Antibody variants against a UPF0250 protein

The target is UPF0250 protein SAMN05660831_01950 from Pseudomonadota: MSEEETAFEFPCTFPLKVMGSHDEAFESEVLALVRDHVGEPGEEAIQRRASRNGRYLSLTVTFTATSKAQLDDLYRALNASDRVLMTL

The starting antibody Fv is: VH: QVQLQQSGPRLVRPSQTLSLTCAISGDSIDKDFIGWSWIRQSPSRGLEWLGRTPVFQNMPNEYAVSVKSRITVNPDTSRNQFTLQLNSVTPEDTALYYCAREAFGKYSTYFDYWGQGTLVTVSS VL: QSALTQPASVSGSPGQSITISCTGTSSDVRHLDYITWYQQHPDKAPKVLLYYVSKRISGVSSRFSGSKSGNTASLTISGLQAEDQADYHCSSLIGPSRIVFGGGTKLTVL

Backbone model:
Amino acid sequence: MSEEETAFEFPCTFPLKVMGSHDEAFESEVLALVRDHVGEPGEEAIQRRASRNGRYLSLTVTFTATSKAQLDDLYRALNASDRVLMTL
Amino acid sequence: QVQLQQSGPRLVRPSQTLSLTCAISGDSIDKDFIGWSWIRQSPSRGLEWLGRTPVFQNMPNEYAVSVKSRITVNPDTSRNQFTLQLNSVTPEDTALYYCAREAFGKYSTYFDYWGQGTLVTVSS
Amino acid sequence: QSALTQPASVSGSPGQSITISCTGTSSDVRHLDYITWYQQHPDKAPKVLLYYVSKRISGVSSRFSGSKSGNTASLTISGLQAEDQADYHCSSLIGPSRIVFGGGTKLTVL
């Protein structure tokens, strides 16, 4: 089955990717926003990648998305955070 | 001013590897929040994004599902350039190939600078 | 087939307004929030006009505007000019970070 056929139908597995400064406050804020909108991700649902110089952190948080409204609300909250530099 | 200059062969035989290079001037390939992508265009499929370099060091490349088993995009920071390798080509890979700079932000990504394009023909 | 559907062609007369549609599947959440529009003249690379549905790139004429409703994003060109004759492409994110383009729309200025 092609990944092109994994266009989102709800409910679906959604891998949110968020980038910001490499500090605990950034990670804590992102995970709190995720929890508030979609529920607590297990530790196995979180991938962390630092930039080579260690200044930036990419978080990939995988969760079950239940609707477009849910995702839109989460992205709106992430975009409002001064700690978030990029969302994908 | 940012400019992307493409180079590489224009004729490739079926089953061989298509290799293209994109040289960057006026910017650095080694910047966070910037991706460097390959995009191709053909009459039958229109524009197709193929893949990009990591937007941070230590992040994986991203590739289009349709080519991910055959594609490699490699940055070369010492030469300020990046390459496309597409293995096992067929005539279906005949297209106009572009490299492009991909700006990333909270709101969207878009391609703001493009190379001149290289028409690659895959034929015997 | 692309996850973004555009009409193959549209036409209009100088001074009129025209709209080009870009329709995603109903379940592709990221497609319509991250719609980007490109203009492409013959033998040229695409040039970005709008991103995030309606945000205009610096230097792009205010005659170009964008909107969305439901599963359809729209590019509107007002005060149509001969120079607007070109191909127009929409794009969006699919999945977390992959890019998809619509099939393109040829605009003819009559």
């Amino acid at each position: 089955m092609s990944e092109e056929e994994t266009a989102f139908e709800f409910p679906c597995t959604f891998p949110l990717k968020v980038m910001g400064s490499h500090d605990e406050a950034f990670e804590s804020e992102v995970l709190a926003l995720v929890r508030d909108h979609v529920g607590e991700p297990g530790e196995e649902a979180i991938q962390r990648r630092a930039s080579r110089n260690g200044r930036y952190l990419s978080l990939t948080v995988t969760f079950t998305a239940t609707s477009k409204a849910q995702l839109d609300d989460l992205y709106r909250a992430l975009n409002a955070s001064d700690r978030v530099l990029m969302t994908l | 001013q940012v400019q992307l200059q493409q180079s590489g062969p224009r004729l490739v035989r079926p089953s061989q590897t298509l290799s293209l290079t994109c040289a960057i001037s006026g910017d650095s390939i080694d910047k966070d929040f910037i991706g460097w992508s390959w995009i191709r265009q053909s009459p039958s499929r229109g524009l197709e994004w193929l893949g990009r370099t990591p937007v941070f060091q230590n992040m994986p490349n991203e590739y289009a599902v349709s080519v991910k088993s055959r594609i490699t995009v490699n940055p070369d920071t010492s030469r300020n350039q990046f390459t496309l390798q597409l293995n096992s080509v067929t005539p279906e890979d005949t297209a106009l190939y572009y490299c492009a700079r991909e700006a990333f932000g909270k709101y969207s990504t878009y391609f703001d600078y493009w190379g001149q394009g290289t028409l690659v023909t895959v034929s015997s | 087939q692309s996850a973004l559907t555009q009409p193959a062609s549209v036409s209009g007369s100088p001074g009129q307004s025209i709209t080009i549609s870009c329709t995603g599947t109903s379940s592709d959440v990221r497609h319509l929030d991250y719609i980007t529009w490109y203009q492409q003249h013959p033998d040229k690379a695409p040039k970005v006009l709008l991103y995030y549905v309606s945000k205009r790139i610096s230097g792009v004429s205010s005659r170009f505007s964008g909107s969305k409703s439901g599963n359809t994003a729209s590019l509107t060109i007002s005060g149509l000019q001969a120079e607007d004759q070109a191909d127009y492409h929409c794009s969006s994110l699919i999945g977390p970070s992959r890019i998809v383009f619509g099939g393109g729309t040829k605009l003819t200025v009559l």

The site spans a strand surface bearing hydrophobic Met19, Tyr56 and Met86, a polar loop around Arg52, and a helix that includes Lys68, Asp72 and Asn79. Antibody residues are marked VH or VL and numbered sequentially along each chain; unmarked residues are the target's. All structures and binding outcomes here are computed, not measured.

Round 1. VL Tyr34 grazes Tyr75 and Thr87, and VL Arg98 grazes Thr6. What follows from VL Tyr34 to Asn with VL Arg98 to Tyr?

Result: Predicted binding is about the same, so the start remains the working design. VL Asn34 has no stable contact, while VL Tyr98 rests against Glu5. The original contacts probably contribute little.

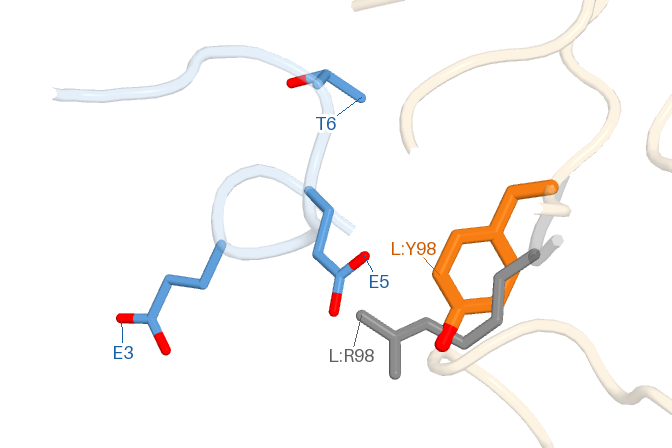
VL Arg98 to Tyr near Glu5 and Thr6, with the old side chain gray, the new one orange and target residues blue. Here and below, any dashes link polar atoms that lie close in one sampled model; the text follows the consensus of the predictions, so the two can differ.

Round 2. VH Asp32 brushes Tyr56, and VH Met59 lies against Lys17 and Met19. How do VH Asp32 to Glu and VH Met59 to Leu fare?

Result: The pair is predicted to improve binding greatly and enters the working design. VH Glu32 brushes Ser51 and Tyr56, VH Leu59 retains Lys17, and VL Arg30 gains hydrogen bonds to Asp72 and Thr87. Better seating of VL may explain the gain, but neither swap can be credited alone.

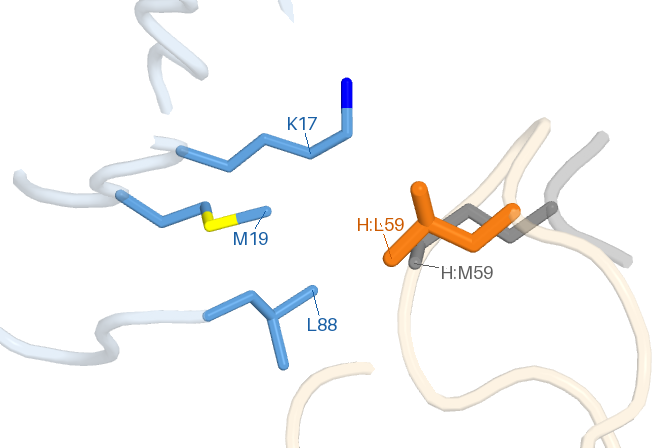
VH Met59 to Leu near Lys17 and Met19, with the earlier binder overlaid on the new pose.

Round 3. In CDR-H2, VH Phe56 contacts Met19, Tyr56, Ser58 and Met86. What does VH Phe56 to Gly do?

Result: It is predicted to improve binding and is kept. Glycine only skims Met19 and Ser51, but the pose shifts: VH Glu32 reaches Met19 and Asn53, and the VH Gln57 backbone hydrogen-bonds to Ser58. Removing the ring probably lets its neighbors settle closer.

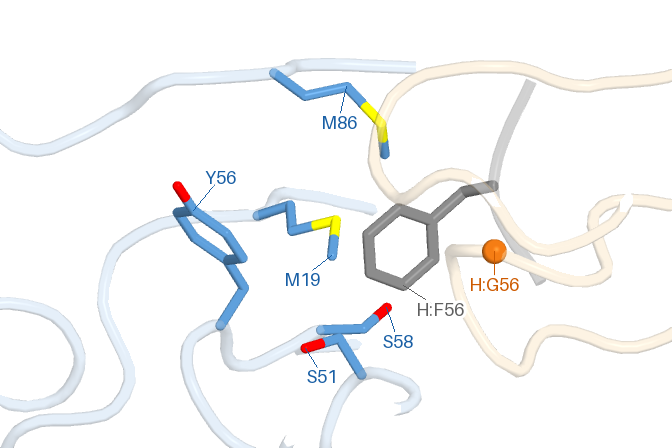
VH Phe56 to Gly among Met19, Tyr56, Ser58 and Met86.

Round 4. VL Asp28 sits against Ala7. Does VL Asp28 to Asn matter?

Result: Predicted binding holds level, and the swap is dropped. Asparagine touches Ala7 more lightly, and the negative charge appears dispensable.

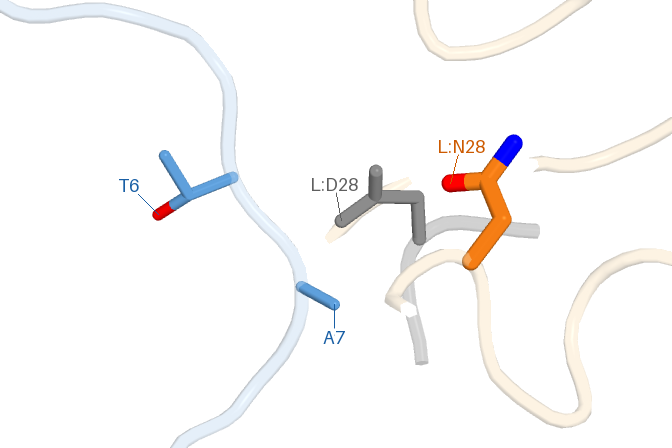
VL Asp28 to Asn beside Thr6 and Ala7.

Round 5. VH Gln57 contacts Met19, Met86 and Ser58, while VL Ser26 grazes Lys68. What about VH Gln57 to Tyr with VL Ser26 to Trp?

Result: The combination is predicted to impair binding severely and is discarded. VL Trp26 meets Glu5 and Thr6. VH Tyr57 keeps both methionines but loses the Ser58 bond, and VH Glu32 and VH Phe33 leave Met19. Added bulk at either position may unseat the antibody.

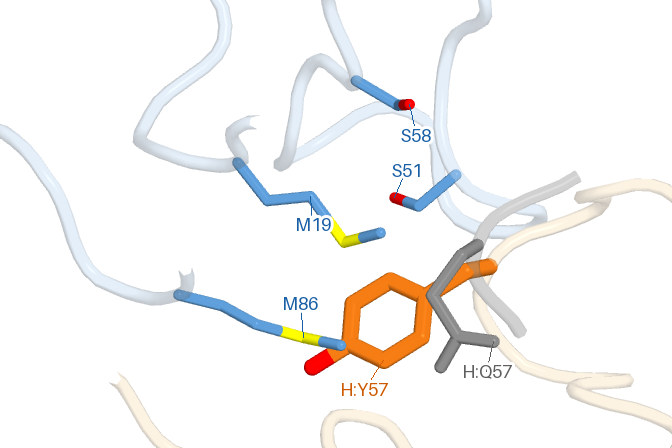
VH Gln57 to Tyr near Met19, Ser58 and Met86.

Round 6. VL Leu32 has no consistent target partner. What comes of VL Leu32 to Asp?

Result: Little changes in predicted binding, so leucine stays. Aspartate forms a salt bridge with Lys68 but also approaches negative Asp72, so attraction and repulsion may cancel.

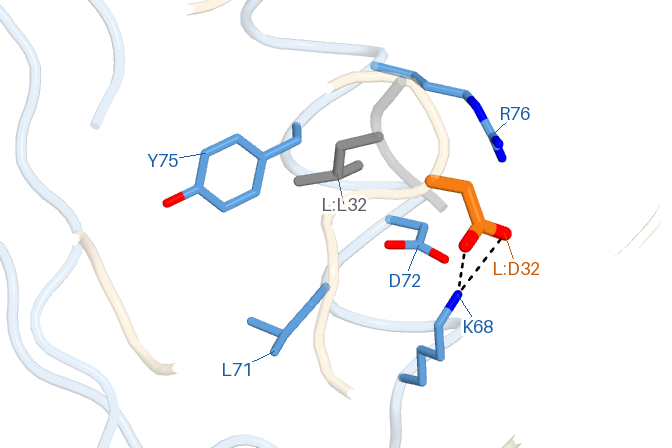
VL Leu32 to Asp near Lys68 and Asp72.

Round 7. VH Glu32 engages Met19, Arg52, Asn53 and Tyr56; VH Asn58 engages Arg49 and Ala50; and VH Gly105 shares a backbone hydrogen bond with Thr87. How do VH Glu32 to Asp, VH Asn58 to Gly and VH Gly105 to Ile perform?

Result: Together they are predicted to impair binding, and none is kept. VH Asp32 retains only Asn53 and Tyr56, VH Gly58 loses the Ala50 hydrogen bond, and VH Ile105 loses the Thr87 bond. Any of these losses could contribute.

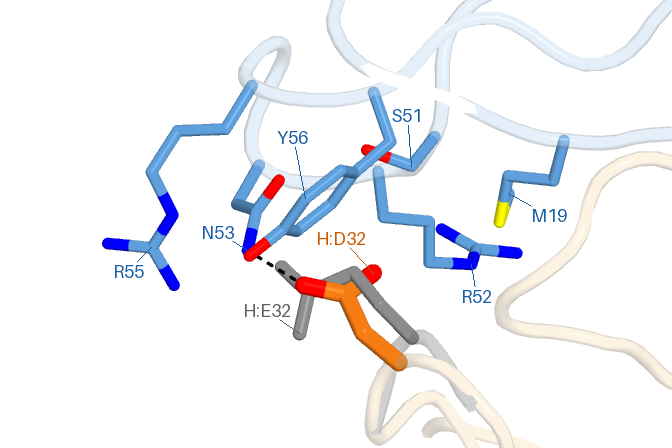
VH Glu32 to Asp near Arg52, Asn53 and Tyr56.

Round 8. VH Glu32 has salt-bridge and hydrogen-bond partners in Arg52 and Asn53, VH Gly56 skims Met19 and Ser51, and VL Arg98 pairs with Glu5. What happens with VH Glu32 to Leu, VH Gly56 to Trp and VL Arg98 to Tyr?

Result: The set is predicted to impair binding sharply and is rejected. VH Trp56 packs broadly across Met19, Ser51 and Tyr56 through Ser58, yet both salt bridges disappear, as does the bond from VH Gln57 to Ser58. Extra packing apparently cannot offset the lost polar contacts.

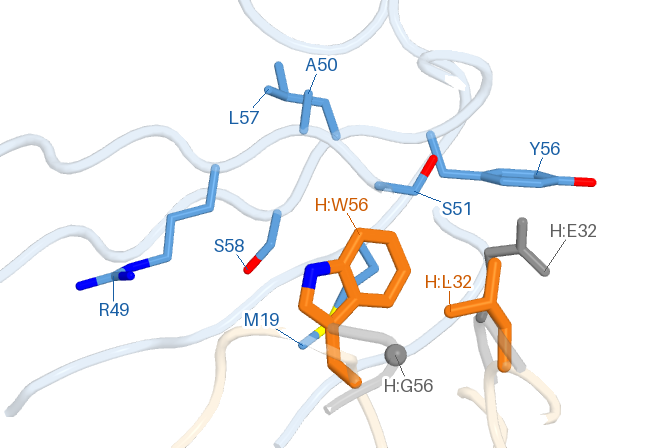
VH Gly56 to Trp and VH Glu32 to Leu near Met19, Tyr56 and Ser58.

Round 9. VH Tyr107 contacts Asn79, VL His31 contacts Asp72, and VL Gly95 grazes Phe8. What is the effect of VH Tyr107 to Pro, VL His31 to Met and VL Gly95 to Ala?

Result: All three join the working design, as the set is predicted to improve binding. VH Pro107 keeps Asn79 and adds a backbone hydrogen bond to Thr87, VL Ala95 meets Phe14, and VL Met31 has no lasting contact. Proline may stiffen CDR-H3 and alanine may fill a small gap, though their shares are unknown.

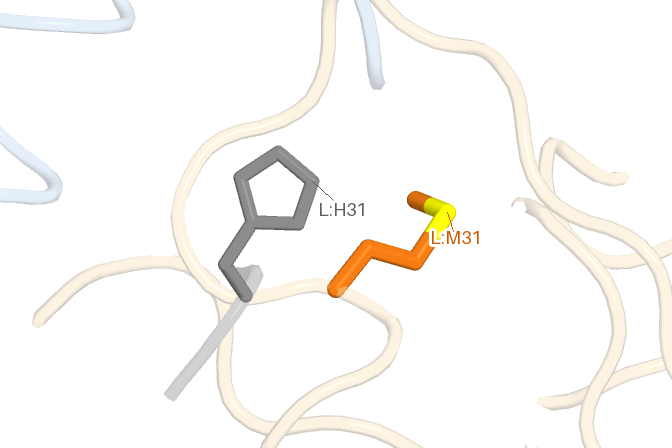
VL His31 to Met, with the earlier binder overlaid on the new pose and no target residue near enough to draw.

Round 10. VH Phe104 rests on Met86 and Leu88. How does VH Phe104 to Leu compare?

Result: Binding is predicted to be similar, and phenylalanine stays. Leucine loses Leu88 but retains Met86, suggesting that a smaller hydrophobic group suffices.

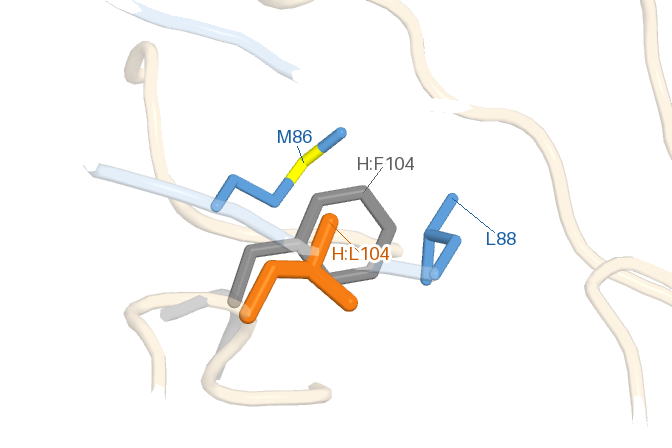
VH Phe104 to Leu beside Met86 and Leu88.

Round 11. In CDR-L3, VL Ala95 lies against Phe14. What does VL Ala95 to Asn bring?

Result: It is predicted to impair binding, so alanine remains. Asparagine still meets Phe14, but its larger, polar side chain probably suits the ring less than a methyl group does.

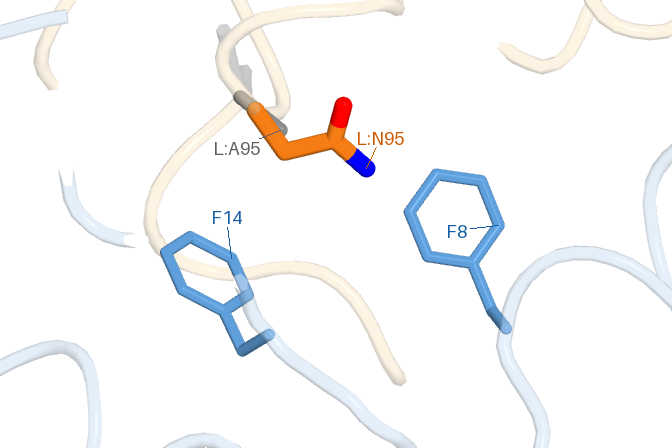
VL Ala95 to Asn beside Phe8 and Phe14.

Round 12. VH Lys106 hydrogen-bonds to the backbones of Asn79, Ser81 and Val84. What follows from VH Lys106 to Ile?

Result: The swap is predicted to impair binding greatly and is discarded. Isoleucine packs against Leu85 instead. Lysine's amino group probably anchors CDR-H3 among backbone carbonyls, which a hydrocarbon side chain cannot do.

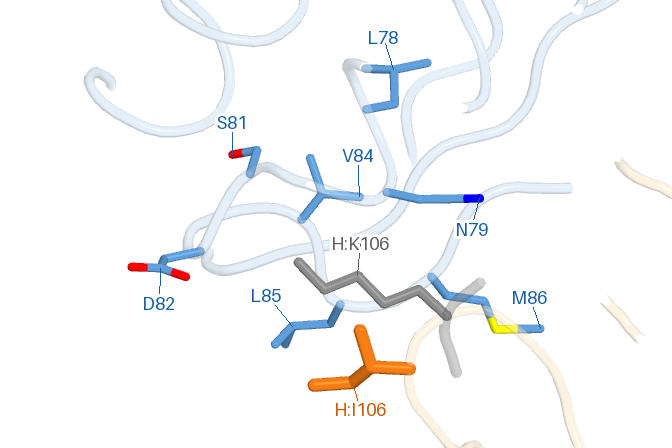
VH Lys106 to Ile near Asn79, Ser81, Val84 and Leu85.

Round 13. VH Glu32 now engages Asn53, Arg55 and Tyr56, and VH Gly105 bonds to Thr87. How do VH Glu32 to Asp and VH Gly105 to Lys fare?

Result: Predicted binding is essentially unchanged, and neither is adopted. VH Asp32 keeps Tyr56 and the Arg55 salt bridge, while VH Lys105 finds no regular partner. This tolerance points toward VH Gly58 or VH Ile105 as the trouble in round 7, although the working design has since changed.

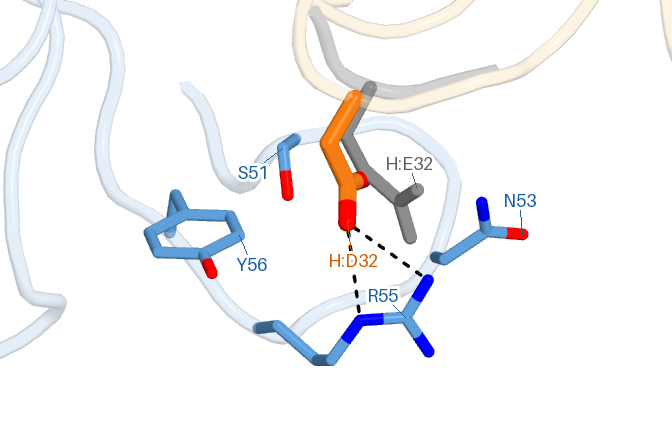
VH Glu32 to Asp near Asn53, Arg55 and Tyr56.

Round 14. VL Asp33 forms a salt bridge with Arg76. What does VL Asp33 to Leu do?

Result: Leucine is predicted to impair binding and is not kept. It lies against Asp72, and this nonpolar contact with an acid is probably a poor replacement for a charge pair.

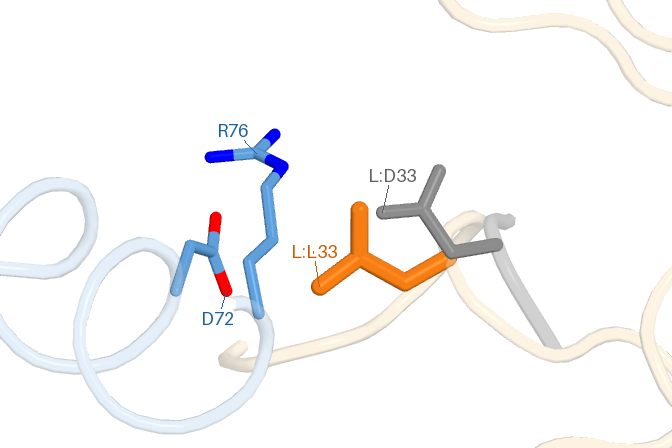
VL Asp33 to Leu beside Asp72 and Arg76.

Round 15. VL Val29 nestles against Phe8, Lys68 and Leu71, and VL Asp33 pairs with Arg76. What about VL Val29 to Asp with VL Asp33 to Thr?

Result: These swaps are predicted to impair binding severely, and both are dropped. VL Asp29 merely brushes Lys68, and VL Thr33 makes no stable contact. The lost hydrophobic packing and lost salt bridge may both contribute.

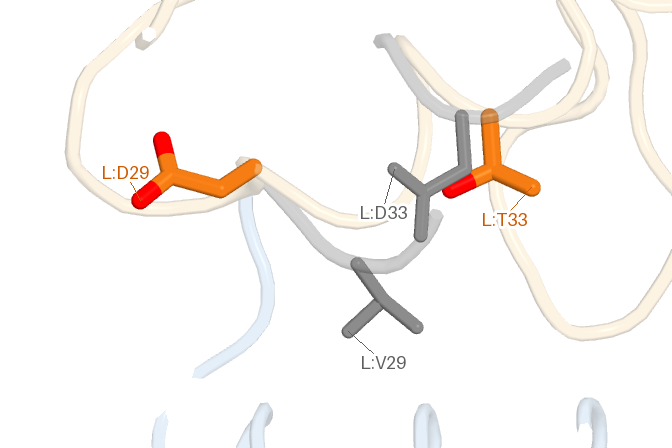
VL Val29 to Asp and VL Asp33 to Thr, with the earlier binder overlaid on the new pose and no target residue near enough to draw.

Round 16. VL Asp28 now rests against Thr6. Does VL Asp28 to Glu make a difference?

Result: Predicted binding stays much the same, so aspartate remains. Glutamate contacts Ala7 instead. As in round 4, the position seems tolerant of similar polar residues.

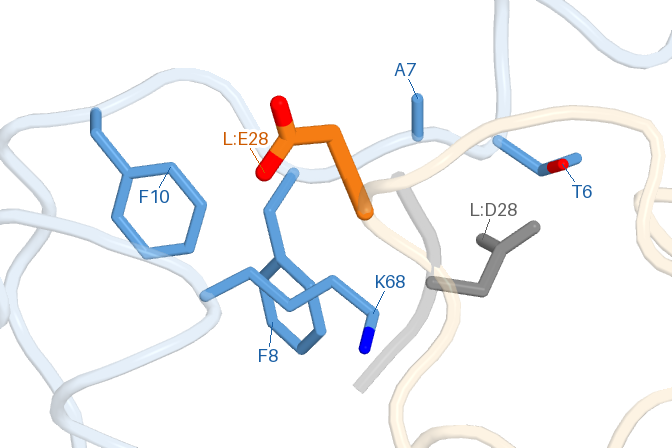
VL Asp28 to Glu near Thr6, Ala7 and Phe8.

The best design overall is the working design from round 9: VH: QVQLQQSGPRLVRPSQTLSLTCAISGDSIDKEFIGWSWIRQSPSRGLEWLGRTPVGQNLPNEYAVSVKSRITVNPDTSRNQFTLQLNSVTPEDTALYYCAREAFGKPSTYFDYWGQGTLVTVSS VL: QSALTQPASVSGSPGQSITISCTGTSSDVRMLDYITWYQQHPDKAPKVLLYYVSKRISGVSSRFSGSKSGNTASLTISGLQAEDQADYHCSSLIAPSRIVFGGGTKLTVL

It carries VH Asp32 to Glu, VH Phe56 to Gly, VH Met59 to Leu, VH Tyr107 to Pro, VL His31 to Met and VL Gly95 to Ala. Together they are predicted to improve binding greatly over the start, with a confidently modelled interface.

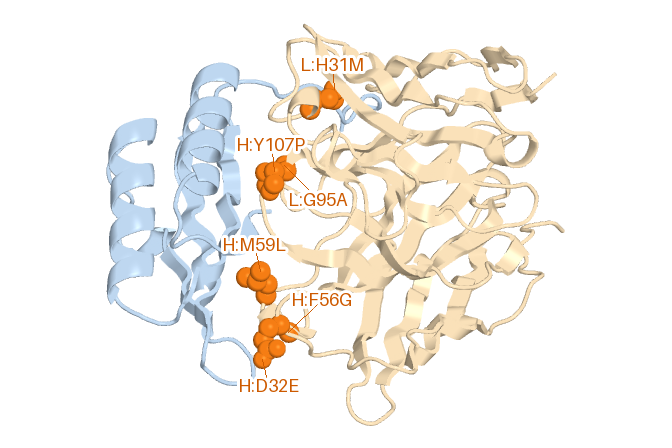
The final complex, with the target pale blue, the antibody pale orange and side chains that differ from the start as orange spheres.

The predictions favor hydrophobic cover for Met19, Met86 and Leu88, supplied by VH Phe33 and by Phe or Leu at VH 104. Around it they favor VH Lys106 against the target backbone, VL Asp33 opposite Arg76, glycine at VH 56 and a small nonpolar side chain at VL 95. Combined swaps give less direct support to an acid at VH 32 and to VH Gln57, VH Asn58, VH Leu59, VH Pro107 and VL Val29. The predictions argue against large aromatics at VH 56, asparagine at VL 95, and trading the charged anchors at VH 106 or VL 33 for hydrophobic packing.